# Designing a minibinder against a SnoaL-like domain protein

The target is a SnoaL-like domain protein from Pseudomonadota.

Target sequence: MKTLLVGALALFVTTLASCTPPSETSGDTIIAARNAAFAQAFAAGDGTAVAAMYADGAIVMPDGASPVQGREAIMQFWQGFIDSGAARLELMTDETISAGSTTISERGRFRIFDAAGASIAEGKYVVVWTLEGGEWMLRWDIWNANAGPAPAG

Starting binder, 67 residues: REVLERAIDNFRERRGRDLEVVDIRRLTDDDDERYAEYLVTLRRGDDRYRFHFFQQESFGYLTPWKD

Structure prediction before any mutation:
Amino acid sequence: MKTLLVGALALFVTTLASCTPPSETSGDTIIAARNAAFAQAFAAGDGTAVAAMYADGAIVMPDGASPVQGREAIMQFWQGFIDSGAARLELMTDETISAGSTTISERGRFRIFDAAGASIAEGKYVVVWTLEGGEWMLRWDIWNANAGPAPAG
Amino acid sequence: REVLERAIDNFRERRGRDLEVVDIRRLTDDDDERYAEYLVTLRRGDDRYRFHFFQQESFGYLTPWKD
Repeated sequence: MKTLLVGALALFVTTLASCTPPSETSGDTIIAARNAAFAQAFAAGDGTAVAAMYADGAIVMPDGASPVQGREAIMQFWQGFIDSGAARLELMTDETISAGSTTISERGRFRIFDAAGASIAEGKYVVVWTLEGGEWMLRWDIWNANAGPAPAG
Repeated sequence: REVLERAIDNFRERRGRDLEVVDIRRLTDDDDERYAEYLVTLRRGDDRYRFHFFQQESFGYLTPWKD
């Protein structure tokens, strides 16, 4: 009778297939690109292009004024804002907080300049970005000016 | 009122210098110009356009008047 001696060669295949961490664009990078697009549309004087960055059903909440709801009203708000003398917008993101994969809250500061390059406003904001149809869109947008009136110039 | 007049000048420069001021009516009761509101009526030819002016500190802006 043959005794079968089976030498077990334990082949440990430790394939960590797909162990590459998911490639994720950070909230800061996403928001920097979107804010650049916003500032470019604003500098072009194009209220329609600015409003196109807002989600359907978005709400803009200006300092001291009633909320502005919906893309048509948001377009008219921004176009009137631009046509009244706001020529350039600087946005400075201070913090982003992601909520799952489809929502980013952003806190930042803004400065607004006229066509001559004079500073005409500054303040701070909180906005909520939502991922809609593969694009990051502004859903809620609230800001207010920093304290005190500017000295007479 | 200086901020309002500057905003109107910018509006005319961007939307056409044939826009003329027809009427300016203050909507707010107090003396605080930092948040003053006005109804501004502009005209182009026979057409009239009404705007709400809201001043935010040292800047103000015009938006279409809603009924």

Every structure here is computed, and the effect of each edit is inferred from those predictions rather than measured.

## The binder's helix and sheet

Is F11W/R15S/E57Y predicted to improve on the starting design, our first reference? No, it is a large step backward. In the reference, the binder's helix rests F11 against the target's G80 and D83, and R15 forms a salt bridge with that same aspartate. Binder E57, in a loop, only grazes target G148. Serine cannot supply the bridge's positive charge, but the candidate has no reliable modelled placement, so we cannot divide the blame.

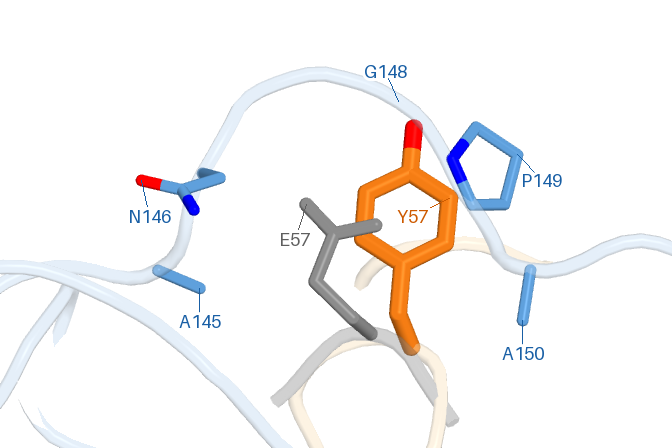
E57Y near target N146, G148 and P149, laid onto the earlier pose, with the old side chain gray, the new one orange and target residues blue. Dashes in these pictures mark polar contacts in a single prediction; the description keeps to bonds found in a majority of the models.

Is R15H/Y61E expected to bind more or less avidly than the reference? Far less avidly. Binder Y61, on strand 4, normally lies against the target's F77 and F81. Glutamate offers those rings a charge in place of an aromatic partner, while histidine is shorter than arginine and usually neutral. Either could explain why the model finds no convincing complex.

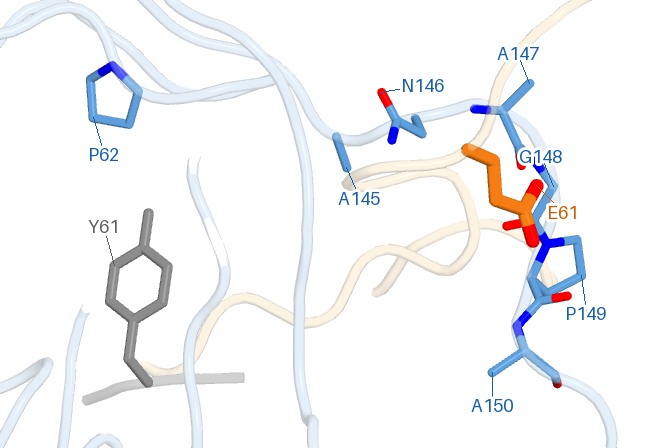
Y61E laid onto the earlier pose, with target P62 and A145 through A150.

Is predicted binding preserved with R14I/E57I? No, it is greatly reduced. The binder's R14 hydrogen-bonds to the backbone of target G45, touches I82 and makes its own salt bridge with D83. An isoleucine side chain can make neither polar link. That seems a greater loss than E57's glancing contact, though the candidate's position is too uncertain to check.

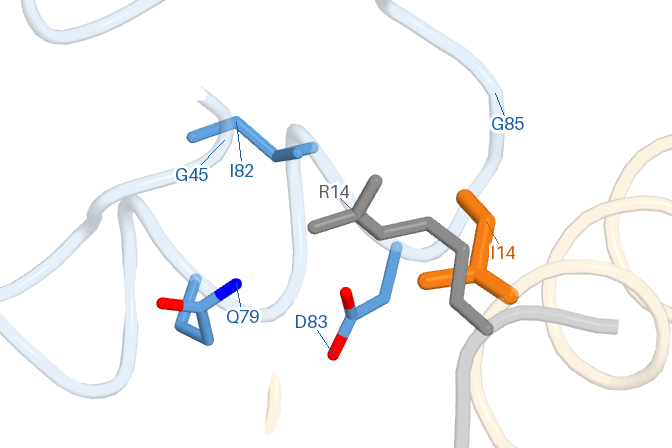
R14I beside target G45, I82 and D83.

Up, down or flat: where does predicted binding go after F54S/Y61K? Sharply down. Binder F54, on strand 3, covers the target's G64 and A65, so this candidate swaps two interface rings for polar side chains. No trustworthy pose emerges. Lysine suits the target's phenylalanines poorly, we may infer, but the serine could matter too.

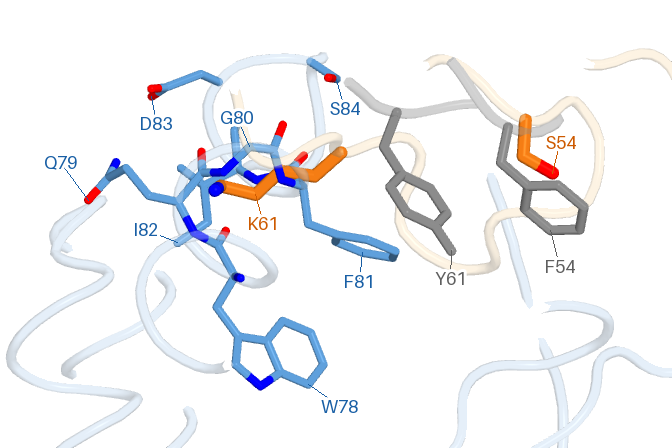
Y61K and F54S laid onto the earlier pose, with the target's W78 through S84.

Does F54D/L62Q bring about stronger predicted binding? No, it weakens greatly, and again the binder cannot be placed with confidence. Binder L62 bonds to target S84 through its backbone, which glutamine could also do in principle. Suspicion therefore leans toward aspartate at 54, which replaces nonpolar cover with a negative charge close to the target's D63.

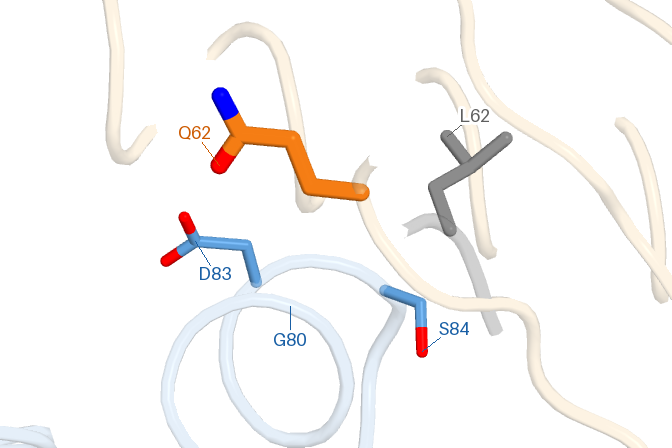
L62Q near target G80, D83 and S84.

Does F54V/E57N/T63M improve the fit to the target? Yes, predicted binding improves. The binder's V54 still touches target G64, and M63 reaches A65 as well as F77, which the threonine already met. N57 turns a glancing contact into hydrogen bonds with the target backbone at N146 and G148. Binder Y61 also gains a bond to the backbone of target D63, although F59 loses touch with S84.

No single edit can claim the gain, but position 54 evidently can do without a ring here. All three edits carry forward into the new reference.

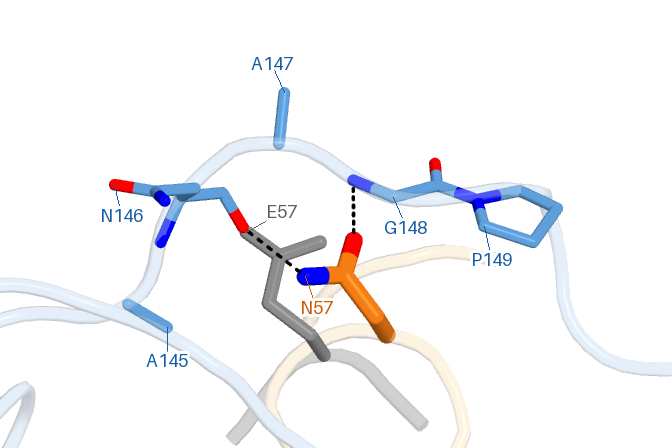
E57N alongside target N146, A147 and G148.

## Around the target's D83 and F81

Would you expect F11R/Y61V to be an improvement? It is predicted to be a large step backward. Binder R11 adds a salt bridge to target D83 but gives up the ring's close fit against G80 and D83. V61 touches target G80 and F81, losing F77 and the bond to D63. An extra charge pair apparently cannot make up for the two aromatic side chains.

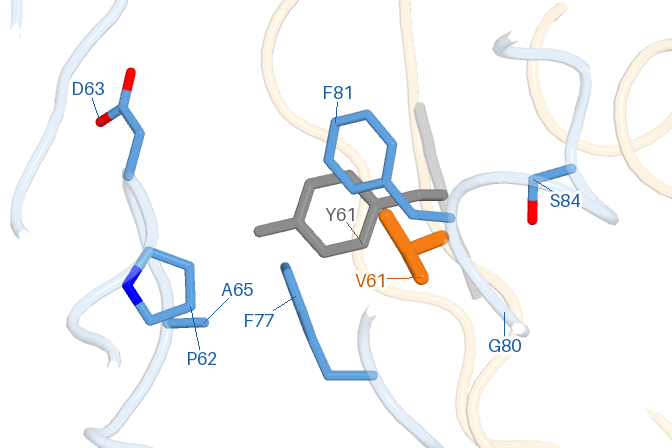
Y61V among target D63, F77, G80 and F81.

Should E2Q/F11Q bind more or less avidly? Far less, by prediction, with no dependable pose. Binder E2 only brushes the target's last residues, A152 and G153, so F11Q is the likelier cause. Target G80 has no side chain, leaving a surface that a flat ring probably covers better than a flexible amide.

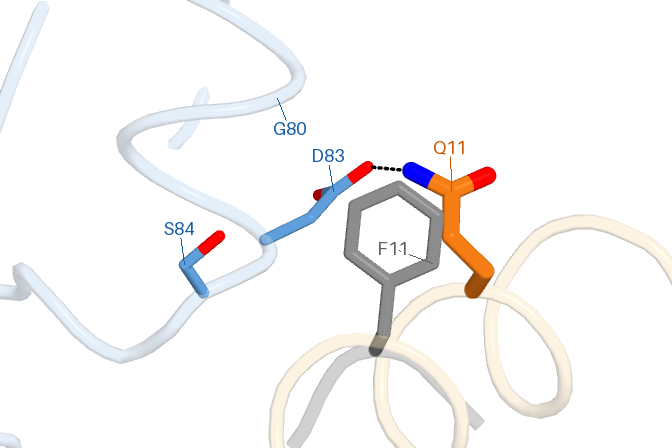
F11Q facing target G80, D83 and S84.

Does modelled binding survive R14K/R34Y/Y61F intact? No, it is reduced. The binder's K14 still touches target D83, but the salt bridge and the bond to G45 disappear. Y34 keeps contact with target P149 while losing the arginine's bond to the G148 backbone. F61 still meets both target phenylalanines but no longer bonds to D63. Even conservative swaps can shed hydrogen bonds, though we cannot say which loss matters most.

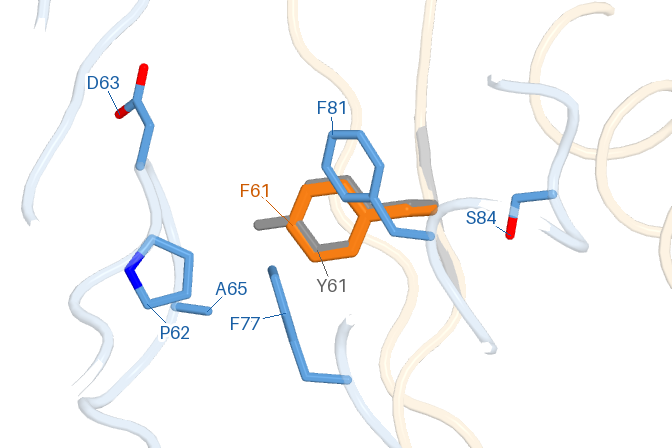
Y61F with target D63, F77 and F81.

After F11L/R15D, is predicted binding up, down or flat? Far down. Binder L11 scarcely reaches target D83, and D15, now carrying the same charge as its former partner, makes no lasting contact. The binder shifts, with R6 taking up the bond to target S84 that N10 loses. Together, positions 11 and 15 seem to hold the helix in register.

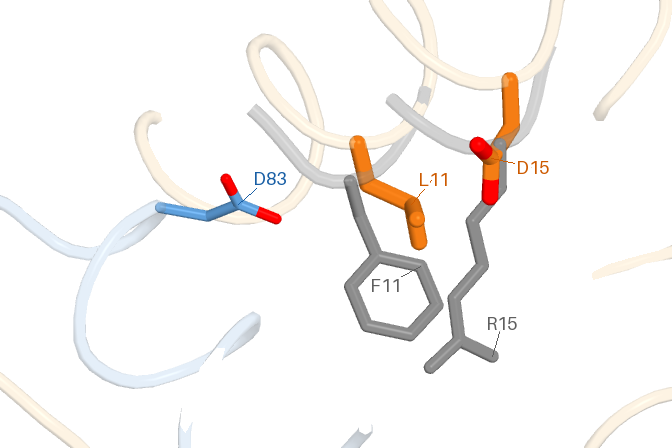
F11L and R15D near target D83, with the old binder laid onto the new pose.

## Strand 3 and the neighbouring loop

Does Y49Q/S58D strengthen binding in the model? Yes, it does. Yet binder position 49 makes no consistent contact with the target before or after, and D58 only skims target I120, much as serine did. Binder N57 even loses some contact with target G148. The contacts do not explain this gain. Both edits join the reference.

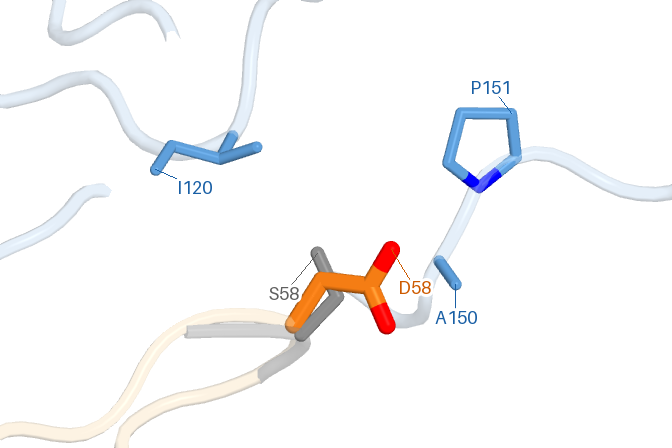
S58D near target I120, A150 and P151.

Does Q56T/L62F make for a better interface? No, predicted binding is about unchanged, and the reference stays. Binder T56 touches and hydrogen-bonds to target D63 just as glutamine does. F62 keeps the backbone bond to target S84, which fits the idea that the main chain does the work at this position.

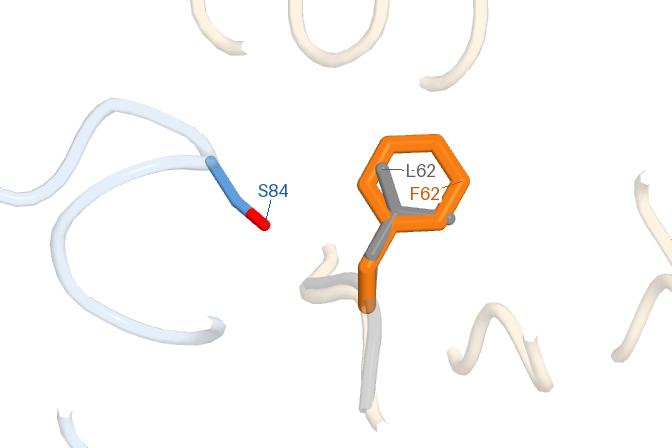
L62F beside target S84.

Is Q56L/D58A a predicted step forward? No, a step backward. Binder L56 spreads across the target's F110, A121, W143 and A145, and A58 gains a backbone bond with I120. However, leucine cannot hydrogen-bond to target D63, and alanine removes the recently added aspartate. Either loss might outweigh the broader nonpolar contact; touching more of the target does not guarantee a better result.

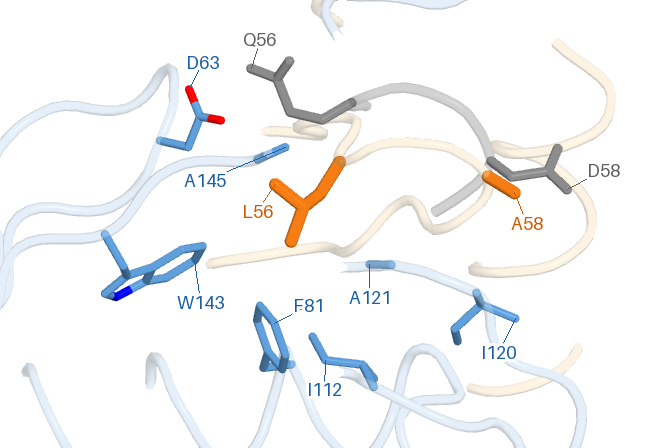
Q56L and D58A among target D63, I120, A121, W143 and A145.

Is E37Q/Q56R expected to bind more or less avidly than the reference? More avidly. Binder R56 forms a salt bridge with target D63 and also rests against A145. On strand 2, Q37 donates a hydrogen bond to the backbone of target G64, which glutamate only grazed. Binder H52 now meets target A65, and F59 regains S84.

The two edits remove a negative charge and add a positive one near the target's aspartate, a plausible reason for their joint success. Both carry forward.

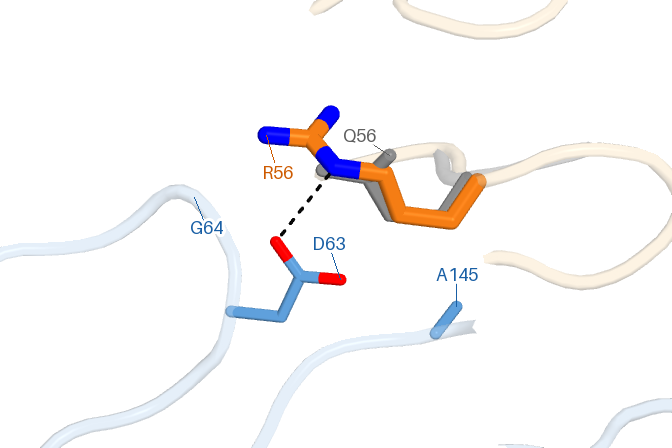
Q56R with target D63, G64 and A145.

## The target's helix and the D63 loop

Is predicted binding maintained with F11Y/Q37N? No, it falls. The shorter N37 keeps the binder's bond to target G64. Y11 stays against target D83 but loses G80 and S84, and binder F59 also parts from S84. The added hydroxyl may stop the ring from seating as phenylalanine does, although the asparagine cannot be ruled out.

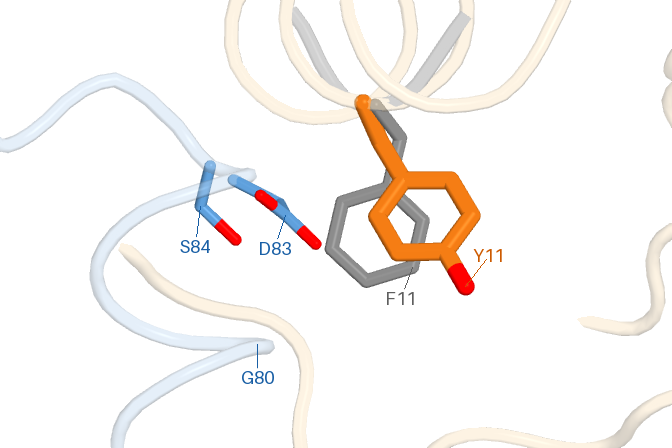
F11Y against target G80, D83 and S84.

Which way does predicted binding move after R15Q/F59V? Steeply down. Binder Q15 loses the salt bridge to target D83 and finds no stable substitute. The reference's F59 spans from target F81, S84 and A86 across to I120 and A121, whereas valine reaches only the side around F81 to A86. Binder N10 also slips off target S84 and G85. Lost charge and lost reach probably both contribute.

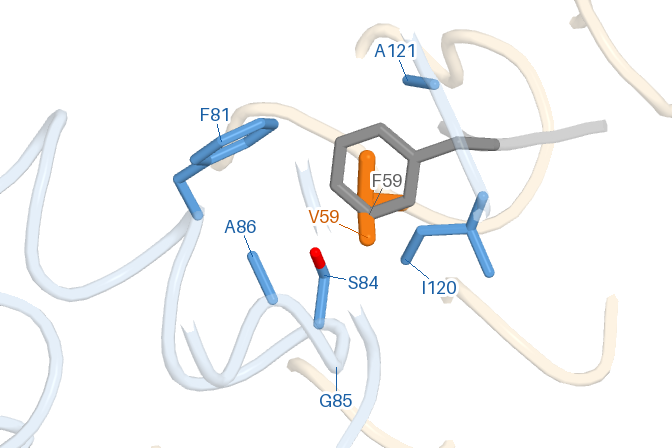
F59V with target F81, S84, A86, I120 and A121.

Does H52I/Y61D yield stronger binding in the prediction? No, much weaker, with no credible placement on the target. Binder H52 makes a modest contact with target A65, while Y61 meets F77, F81 and the D63 backbone. Aspartate is short and charged, a poor match for that aromatic patch. Every candidate replacing Y61 has fared worse, though always with other edits alongside.

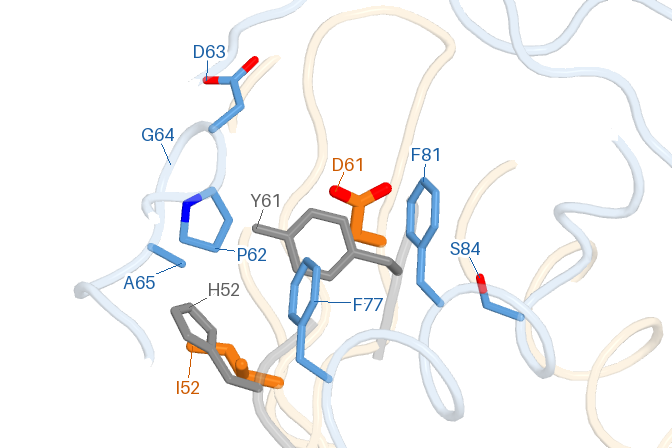
Y61D and H52I near target D63, A65, F77 and F81.

Does R15N/N57G/P64L improve complementarity with the target? No, predicted binding worsens. Binder N15 keeps a hydrogen bond to target D83 but has no charge to pair with it. G57 loses the bonds to the target backbone at N146 and G148, and L64 hardly reaches target Q76, where proline sat snugly. Binder F11 also loses G80 and S84. Each edit gives something up, so the cost cannot be assigned to one.

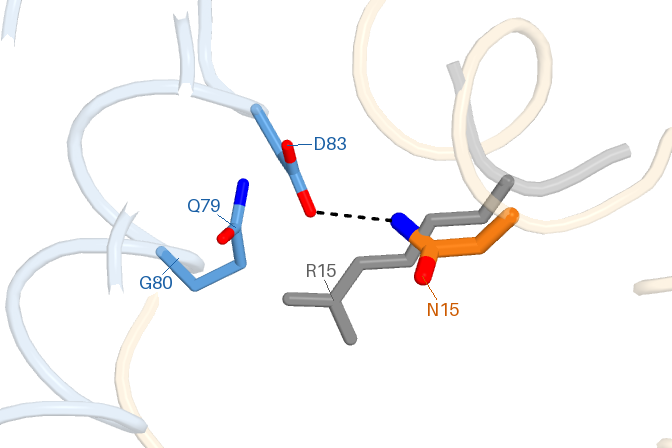
R15N near target Q79, G80 and D83.

## What this target asks of a binder

The best design is the reference carrying E37Q/Y49Q/F54V/Q56R/E57N/S58D/T63M. It is predicted to bind far better than the start, and its interface is modelled with confidence.

Its sequence: REVLERAIDNFRERRGRDLEVVDIRRLTDDDDERYAQYLVTLRRGDDRQRFHFVQRNDFGYLMPWKD

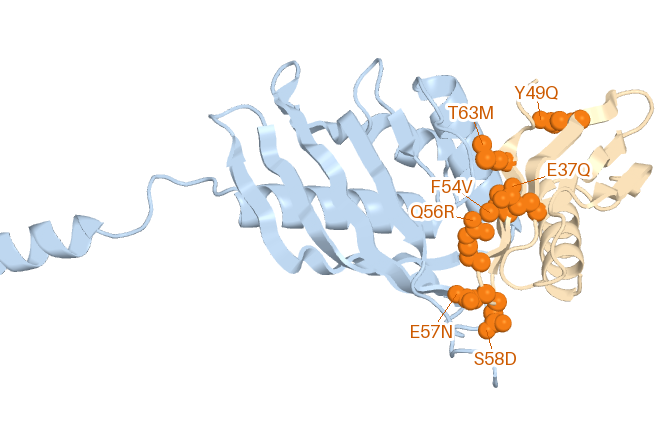
The final complex, with the target pale blue, the binder pale orange and side chains that differ from the start as orange spheres.

So what do the predictions favor? Since edits always come in groups, the lessons rest on recurring patterns. On the binder's helix, they favor phenylalanine at 11, lying over target G80, D83 and S84, and arginines at 14 and 15 to pair with D83. On strand 4, they favor large aromatics: F59 to span from target F81 to I120, and Y61 to meet F77 and F81 while bonding to the D63 backbone.

Around the target's D63 to A65, they favor arginine at binder position 56, glutamine at 37, a nonpolar residue such as valine at 54, and methionine at 63. Asparagine at 57 suits the target's exposed backbone at N146 and G148. Binder position 62 works through its backbone and accepts leucine or phenylalanine, while Q49 and D58 are worth keeping even though their benefit is unexplained.

The predictions argue against charged or small residues at binder position 61, small polar ones at 54, any of the tested replacements for F11, R14 or R15, and trading the polar link to target D63 for nonpolar bulk.